Target, prefoldin subunit beta from a Thorarchaeota archaeon: MAQRLPPALEQEIQRFEALRREHETYQMMLQTLQNELSELKDTLEELGKQPDSTVTFKTIGQIMFRTEKAKLTEEMQDREKSIELRLGTLSKKREAVEAKLKELQAKIQIELGKANPRLQ

Starting minibinder, 69 residues: SRFRRRLARAYGRMSPEQKRAFRRAIRRLAPFFESPEELLRWLERHEELVIAAMSGDDEAARIFFEALA

Structure prediction before any mutation:
């Protein structure tokens, strides 16, 4: 006769899986923003090396519009600050999920060991 | 099925030591299930955790295989 896993243990495993999916979502969002931030910083650094009279363009959808270097710089710096704020918020949410995962992992490991005494 | 193919690929990528650990884990889980098919369905229900554990994710391995190691 097969023994069924305790229902509480099954529920905790499902909870852990849901938390892992939430964590993966935050990691993907953070990676996207971190990549954008890195690109912005590199672009701002290169733009700062150019003369103030340099012809610059920004892309909106599929169309490129000529813009002034100073205006483009300000807009990119504003976006940089916005991304940094969002990274901070999302990083804190990821940390909270990580703490929950660690706590639940410990509980599941203990309970799984109790449910199958032959486990070593 | 898609899960069975995914499981077979993950198993094939494992080292001989990992394969032995996986087989040990399955052997220790088997008493909880009435048939190999029931065990396979349970593994499929937890597919992402199982595949992560087989691919070397330490947290997943601790949940799925550590009680078996």
């Amino acid at each position: 006769m097969a023994q069924r896993l305790p229902p509480a243990l099954e529920q905790e495993i499902q909870r852990f899986e849901a938390l892992r999916r939430e964590h993966e979502t935050y990691q993907m969002m953070l990676q996207t923003l971190q990549n954008e931030l890195s690109e912005l910083k590199d672009t701002l650094e290169e733009l700062g090396k150019q003369p103030d009279s340099t012809v610059t363009f920004k892309t909106i959808g599929q169309i490129m519009f000529r813009t002034e270097k100073a205006k483009l710089t300000e807009e990119m710096q504003d976006r940089e600050k916005s991304i940094e704020l969002r990274l901070g918020t999302l990083s804190k949410k990821r940390e909270a999920v990580e703490a929950k995962l660690k706590e639940l992992q410990a509980k599941i490991q203990i309970e799984l060991g109790k449910a199958n005494p032959r486990l070593q | 099925s898609r899960f069975r193919r995914r499981l077979a690929r993950a198993y094939g990528r494992m080292s001989p030591e990992q394969k032995r650990a996986f087989r040990r884990a399955i052997r220790r889980l088997a008493p909880f299930f009435e048939s190999p098919e029931e065990l396979l369905r349970w593994l499929e229900r937890h597919e992402e955790l199982v595949i992560a554990a087989m691919s070397g994710d330490d947290e997943a391995a601790r949940i799925f295989f550590e009680a078996l190691a």

The site spanned the target's N-terminal loop, the helix following it and a helix near the C-terminus. It offered nonpolar side chains (L5, I13, F16, I108, L112) among charged and polar ones (R4, E10, E17, R20, Q105). Every structure and binding outcome described here was computed, not measured.

## Candidate 1

The binder was mutated from L to R at position 40 and I to M at position 63, and predicted affinity fell. L40 had made no lasting target contact, whereas I63 had rested against target F16, Q105 and I108. The mutant could not be placed reliably, leaving the cause open.

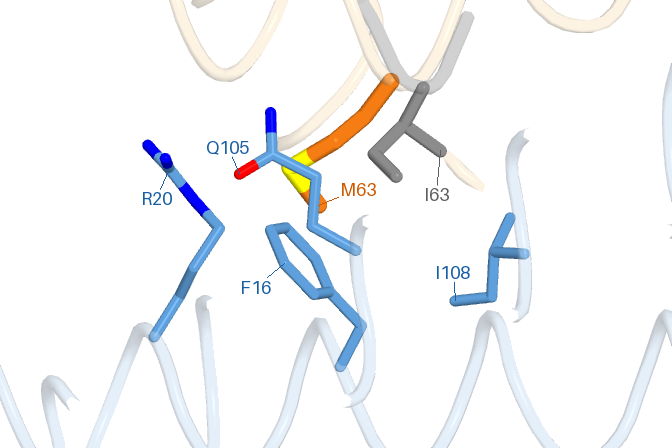
I to M at position 63, overlaid on the earlier pose near target F16, R20, Q105 and I108, with the old side chain gray, the new orange and target residues blue. These views use one predicted model apiece and draw its polar contacts as dashes; the discussion ignores those that don't recur across predictions.

## Candidate 2

R to T at position 62 with I to Y at position 63 was computed to be unfavorable. Binder R62 had only grazed target Q105 and Q109. Tyrosine may have been too bulky for the space I63 occupied, but no dependable structure emerged to show this.

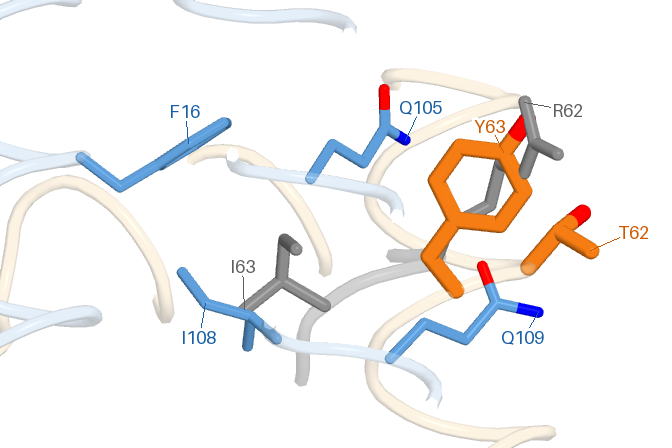
I to Y at position 63 and R to T at position 62, overlaid on the earlier pose near target F16, Q105, I108 and Q109.

## Candidate 3

With F to L at position 32 and I to L at position 63, predicted binding was reduced. Binder F32 had lain against target Q3, L5, A115 and N116, bridging both ends of that chain. Both mutations kept nonpolar character but changed shape, which may have mattered. The mutant's placement was uncertain.

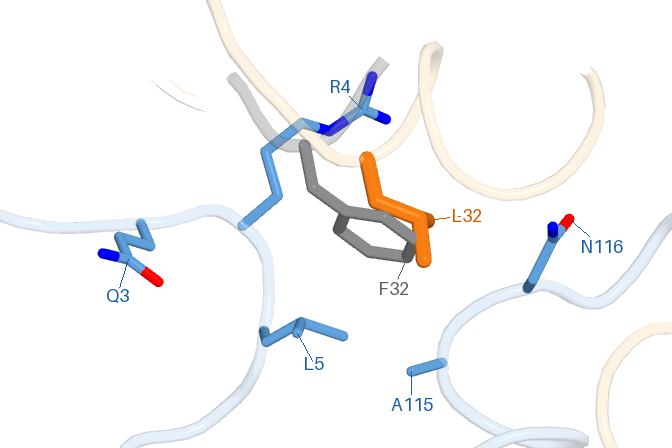
F to L at position 32, with target Q3, R4, L5, A115 and N116.

## Candidate 4

E to P at position 59 and R to Q at position 62 raised predicted affinity greatly, and this candidate became the running best. Binder E59 had touched target Q105 and hydrogen-bonded to it through the backbone. P59 only brushed target Q27, and Q62 had no regular partner.

The binder as a whole shifted. Its D58 replaced D57 in the salt bridge to target R20, and its A60 settled against that arginine. Binder I63 exchanged target I108 for L101, while binder F32 left target Q3. Proline restricts the backbone and often suits the start of a helix, so it may have favored this arrangement, though neither mutation was tested alone.

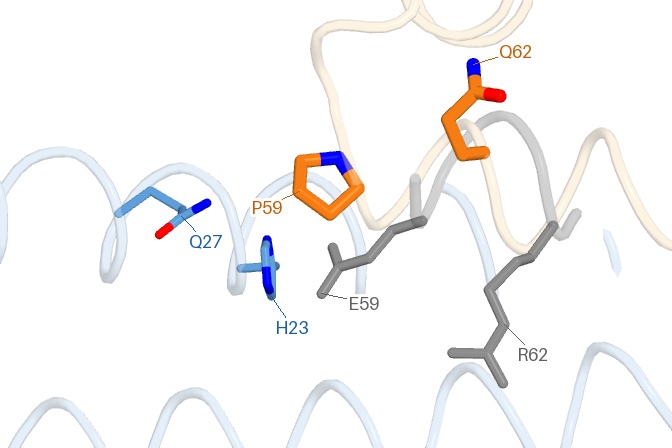
E to P at position 59 and R to Q at position 62, with the old binder overlaid on the new pose near target H23 and Q27.

## Candidate 5

P to Y at position 31 and A to S at position 60 were predicted to destabilize the complex severely. Binder P31 had made a backbone hydrogen bond to target R4, and A60 had nestled against target R20 and H23. Losing proline's rigidity or adding a hydroxyl in close quarters could have hurt, but the resulting pose was unreliable.

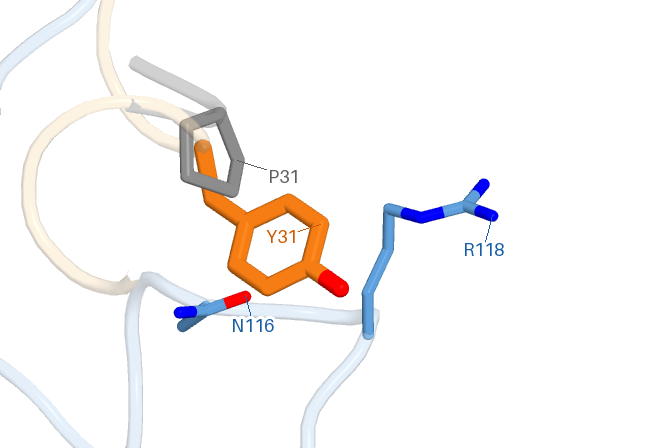
P to Y at position 31, overlaid on the earlier pose near target N116 and R118.

## Candidate 6

This candidate combined R to H at position 28, E to F at 34, E to Y at 38 and A to I at 67. By the model, it was far less likely to bind. Binder R28 had touched target L112, and A67 target Q109. Both glutamates had lain at the fringe of target R4, so replacing them may have removed a useful attraction. No trustworthy complex was obtained.

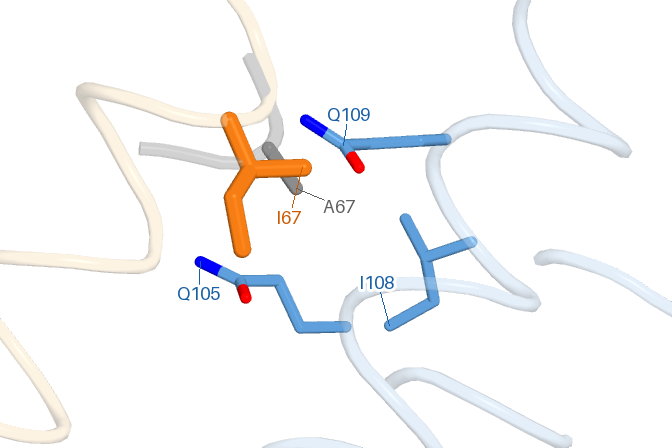
A to I at position 67, overlaid on the earlier pose near target Q105, I108 and Q109.

## Candidate 7

Predicted affinity fell sharply with R to K at position 45, H to F at 46, P to Y at 59 and A to D at 67. Binder R45 had formed a salt bridge with target E10, and H46 had hydrogen-bonded to target E10 and E17. Phenylalanine's ring cannot supply those bonds, a plausible cost, although the uncertain pose left all four mutations suspect.

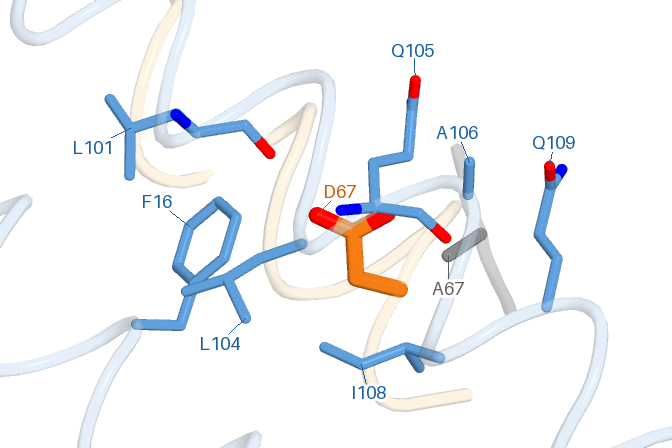
A to D at position 67, overlaid on the earlier pose near target F16, L101, Q105, I108 and Q109.

## Candidate 8

E to D at position 48, D to S at 58, P to D at 59 and I to A at 63 were computed to be strongly unfavorable. Serine lacked the charge that had paired binder D58 with target R20. Alanine was probably too short to fill the space of binder I63 among target F16, L101, K102 and Q105. Without a credible pose, these remained inferences.

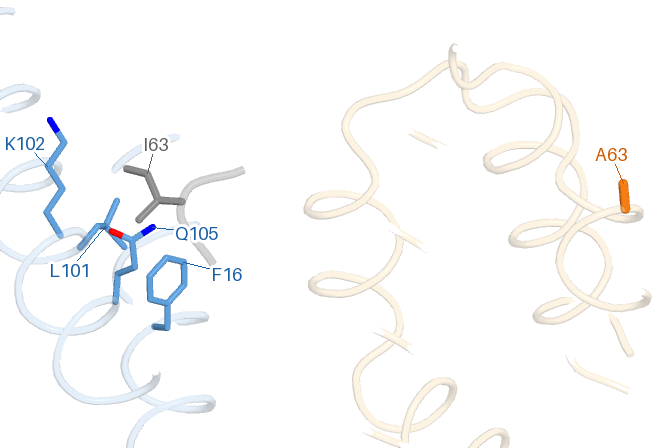
I to A at position 63, overlaid on the earlier pose near target F16, L101, K102 and Q105.

## Candidate 9

After R to Y at position 28, F to E at 33, F to K at 64 and A to H at 67, predicted binding was greatly reduced. Binder F64 had sat against target I13, F16 and I108. Burying lysine's charge in that nonpolar patch would probably be costly, though the model settled on no clear arrangement.

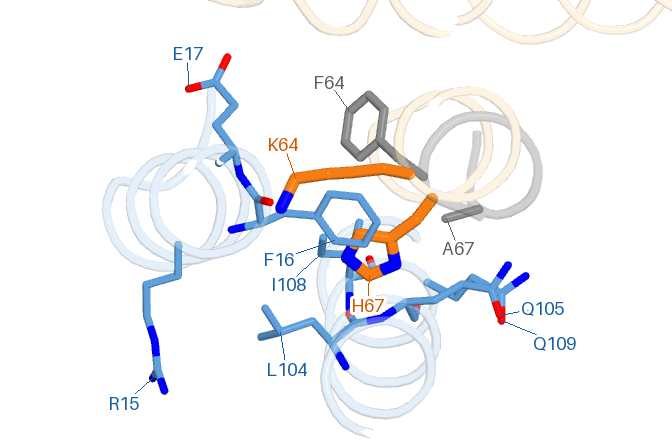
F to K at position 64 and A to H at position 67, overlaid on the earlier pose near target F16, Q105, I108 and Q109.

## Candidate 10

E to D at position 34, Q to R at 62, I to M at 63 and F to L at 65 were predicted to stabilize the complex, giving a new running best. Binder D34 formed a salt bridge with target R4, which E34 had hardly reached. Binder M63 retained target L101, K102 and Q105 but lost F16. Positions 62 and 65 stayed clear of the target.

Elsewhere, binder F32 gained a backbone-to-backbone hydrogen bond with target R4, E38 reached target A2, and A67 met target Q105, while F64 lost target I108. A firmer hold on the target's N-terminal loop may explain the gain. Methionine at 63 had also appeared in candidate 1, so its value probably depended on the pose or accompanying mutations.

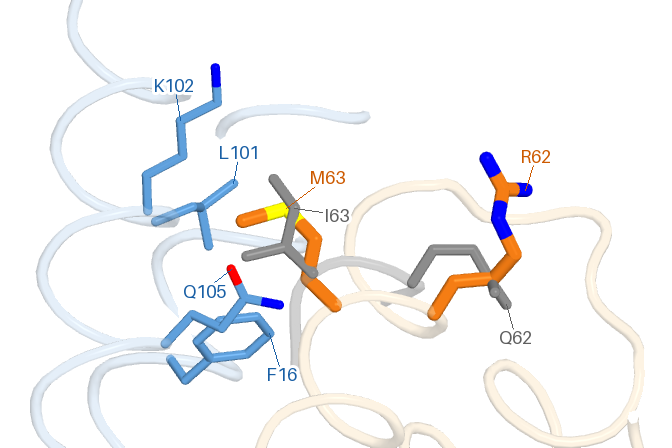
I to M at position 63 and Q to R at position 62, with target F16, L101, K102 and Q105.

## Candidate 11

H to I at position 46, D to M at 58, E to D at 66 and A to L at 67 lowered predicted affinity steeply. Binder H46, D58 and E66 had made polar links to target E10 and E17, R20, and Q105, respectively. The replacements were nonpolar or shorter, and leucine may have crowded target Q105, I108 and Q109, where A67 had fitted. The mutant's position was unresolved.

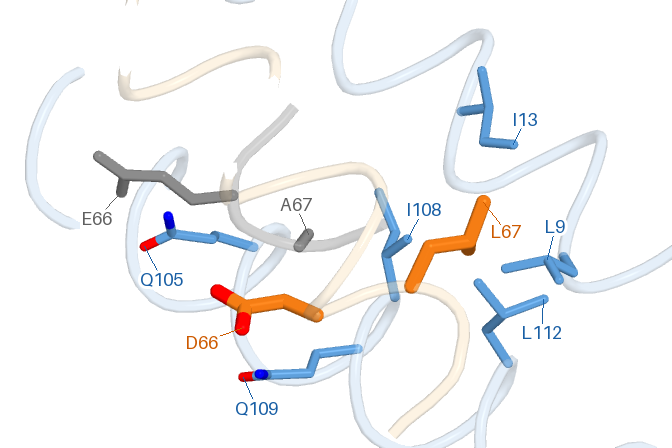
A to L at position 67 and E to D at position 66, overlaid on the earlier pose near target Q105, I108, Q109 and L112.

## Candidate 12

With L to R at position 40 and D to R at position 57, predicted binding was essentially unchanged, and the running best stayed. Neither position engaged the target consistently before or after. Binder H46 lost its hydrogen bond to target E10 without evident cost.

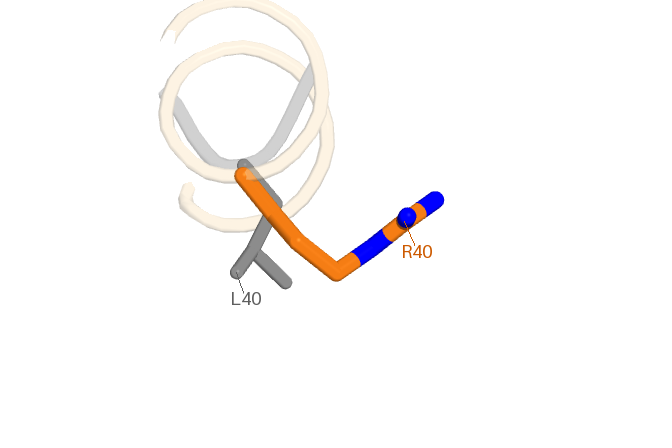
L to R at position 40, with no target residue close enough to be drawn.

## Candidate 13

E to Y at position 38, W to M at 42, H to Y at 46 and L to R at 49 made binding much less likely, by the model. Binder W42 had covered target L5 and I13 and hydrogen-bonded to Q3 and E10, a dual role methionine could hardly fill. Arginine also brought charge to where binder L49 had met target F16. No firm pose was available to test either explanation.

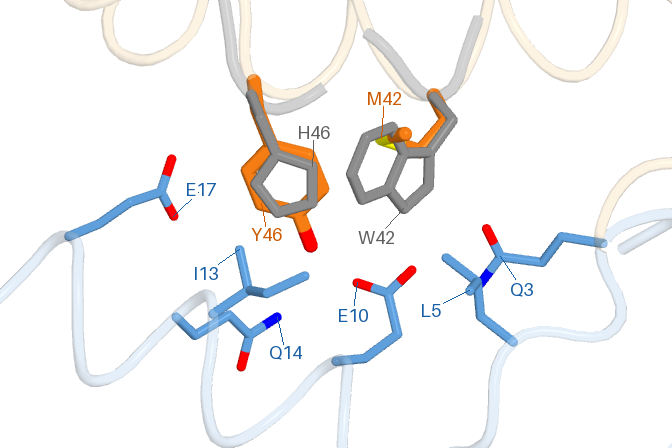
W to M at position 42 and H to Y at position 46, overlaid on the earlier pose near target Q3, L5, E10, I13 and E17.

## Candidate 14

D to S at position 58 with F to L at position 64 was predicted to destabilize the complex. Binder S58 hydrogen-bonded to target E24 in place of the salt bridge to R20. Binder L64 kept target F16 but traded I13 for I108.

Farther away, binder R28 gained target L112 and F32 gained target P6, but binder P31 and F32 lost target P117, and F33 lost target L5. The new contacts apparently did not repay the losses.

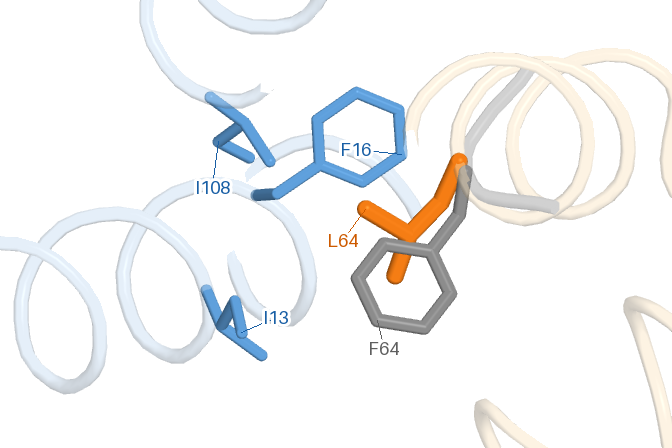
F to L at position 64, with target I13, F16 and I108.

## Candidate 15

Predicted affinity rose with D to R at position 57 and A to G at position 61, and both were carried forward. Binder A61 had skimmed target R20, but neither new residue held a target contact. The gains lay elsewhere: binder A52 met target R20, A60 met target F16, and R28 met target L112.

Removing a methyl group may have let the binder sit closer. The position 57 mutation had brought no gain in candidate 12, which hinted at glycine's role without isolating it.

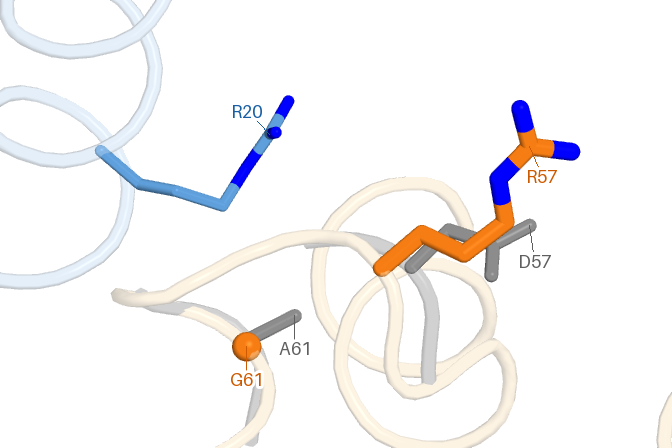
A to G at position 61 and D to R at position 57, with target R20.

## Candidate 16

P to V at position 31, R to S at 45, A to K at 60 and E to S at 66 were computed to be highly unfavorable. Binder A60 had been tucked among target F16, R20 and L101, where lysine would probably meet crowding and charge repulsion. The serines were likely too short to reach target E10 and Q105. The pose itself was indeterminate.

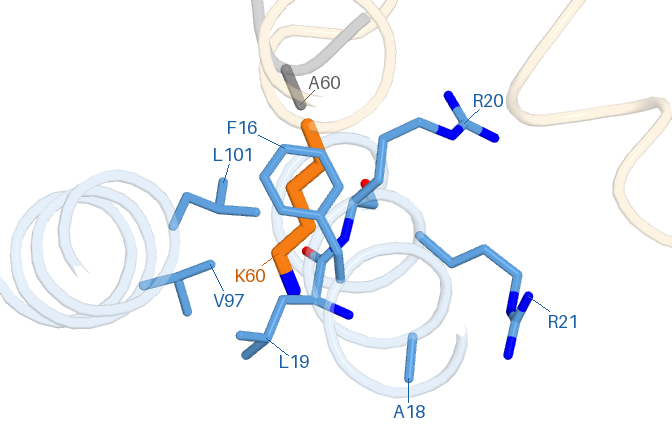
A to K at position 60, overlaid on the earlier pose near target F16, R20 and L101.

## Candidate 17

D to Y at position 58 and E to T at position 66 reduced predicted binding drastically. Tyrosine could not reproduce binder D58's salt bridge to target R20, and threonine probably fell short of target Q105, to which E66 had hydrogen-bonded. No convincing pose remained to separate the two effects.

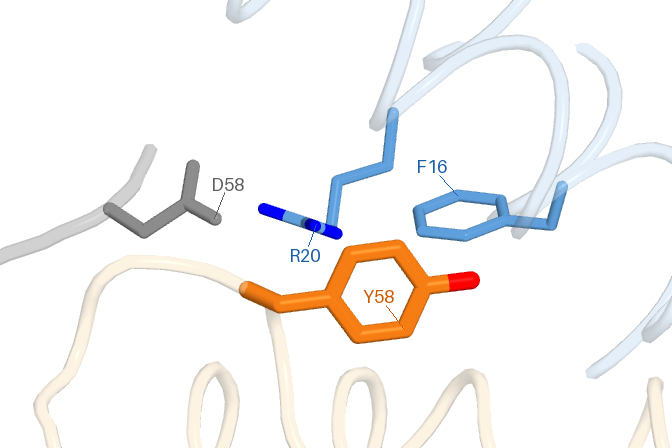
D to Y at position 58, overlaid on the earlier pose near target F16 and R20.

## What the predictions favor

The best design overall was candidate 15: SRFRRRLARAYGRMSPEQKRAFRRAIRRLAPFFDSPEELLRWLERHEELVIAAMSGRDPAGRMFLEALA

It had a confidently modelled interface and far higher predicted affinity than the start. It carried D34, R57, P59, G61, M63 and L65, with position 62 back at its original arginine.

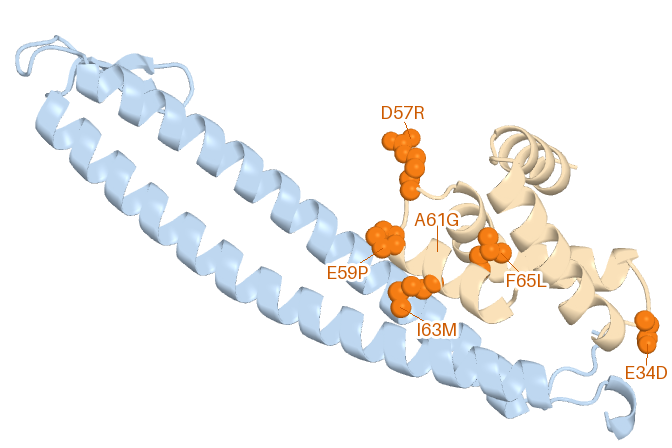
The whole final complex, target pale blue and binder pale orange, with side chains that differ from the start as orange spheres.

Because mutations always came in groups, the preferences at single positions were inferred. The predictions favored large nonpolar binder residues over the target's nonpolar patches: F32 across L5, L112 and P117, W42 on L5 and I13, L49 and F64 on F16, and M63 on L101. Around these, they favored matched polar partners: binder D34 for target R4, R45 for E10, H46 for E17, D58 for R20 and E66 for Q105. They also favored proline at binder positions 31 and 59, and small residues at 60, 61 and 67.

The changes to avoid, by these predictions, were enlarging binder A60 or A67, putting charge against target F16, and removing the polar partners, especially the acid facing target R20.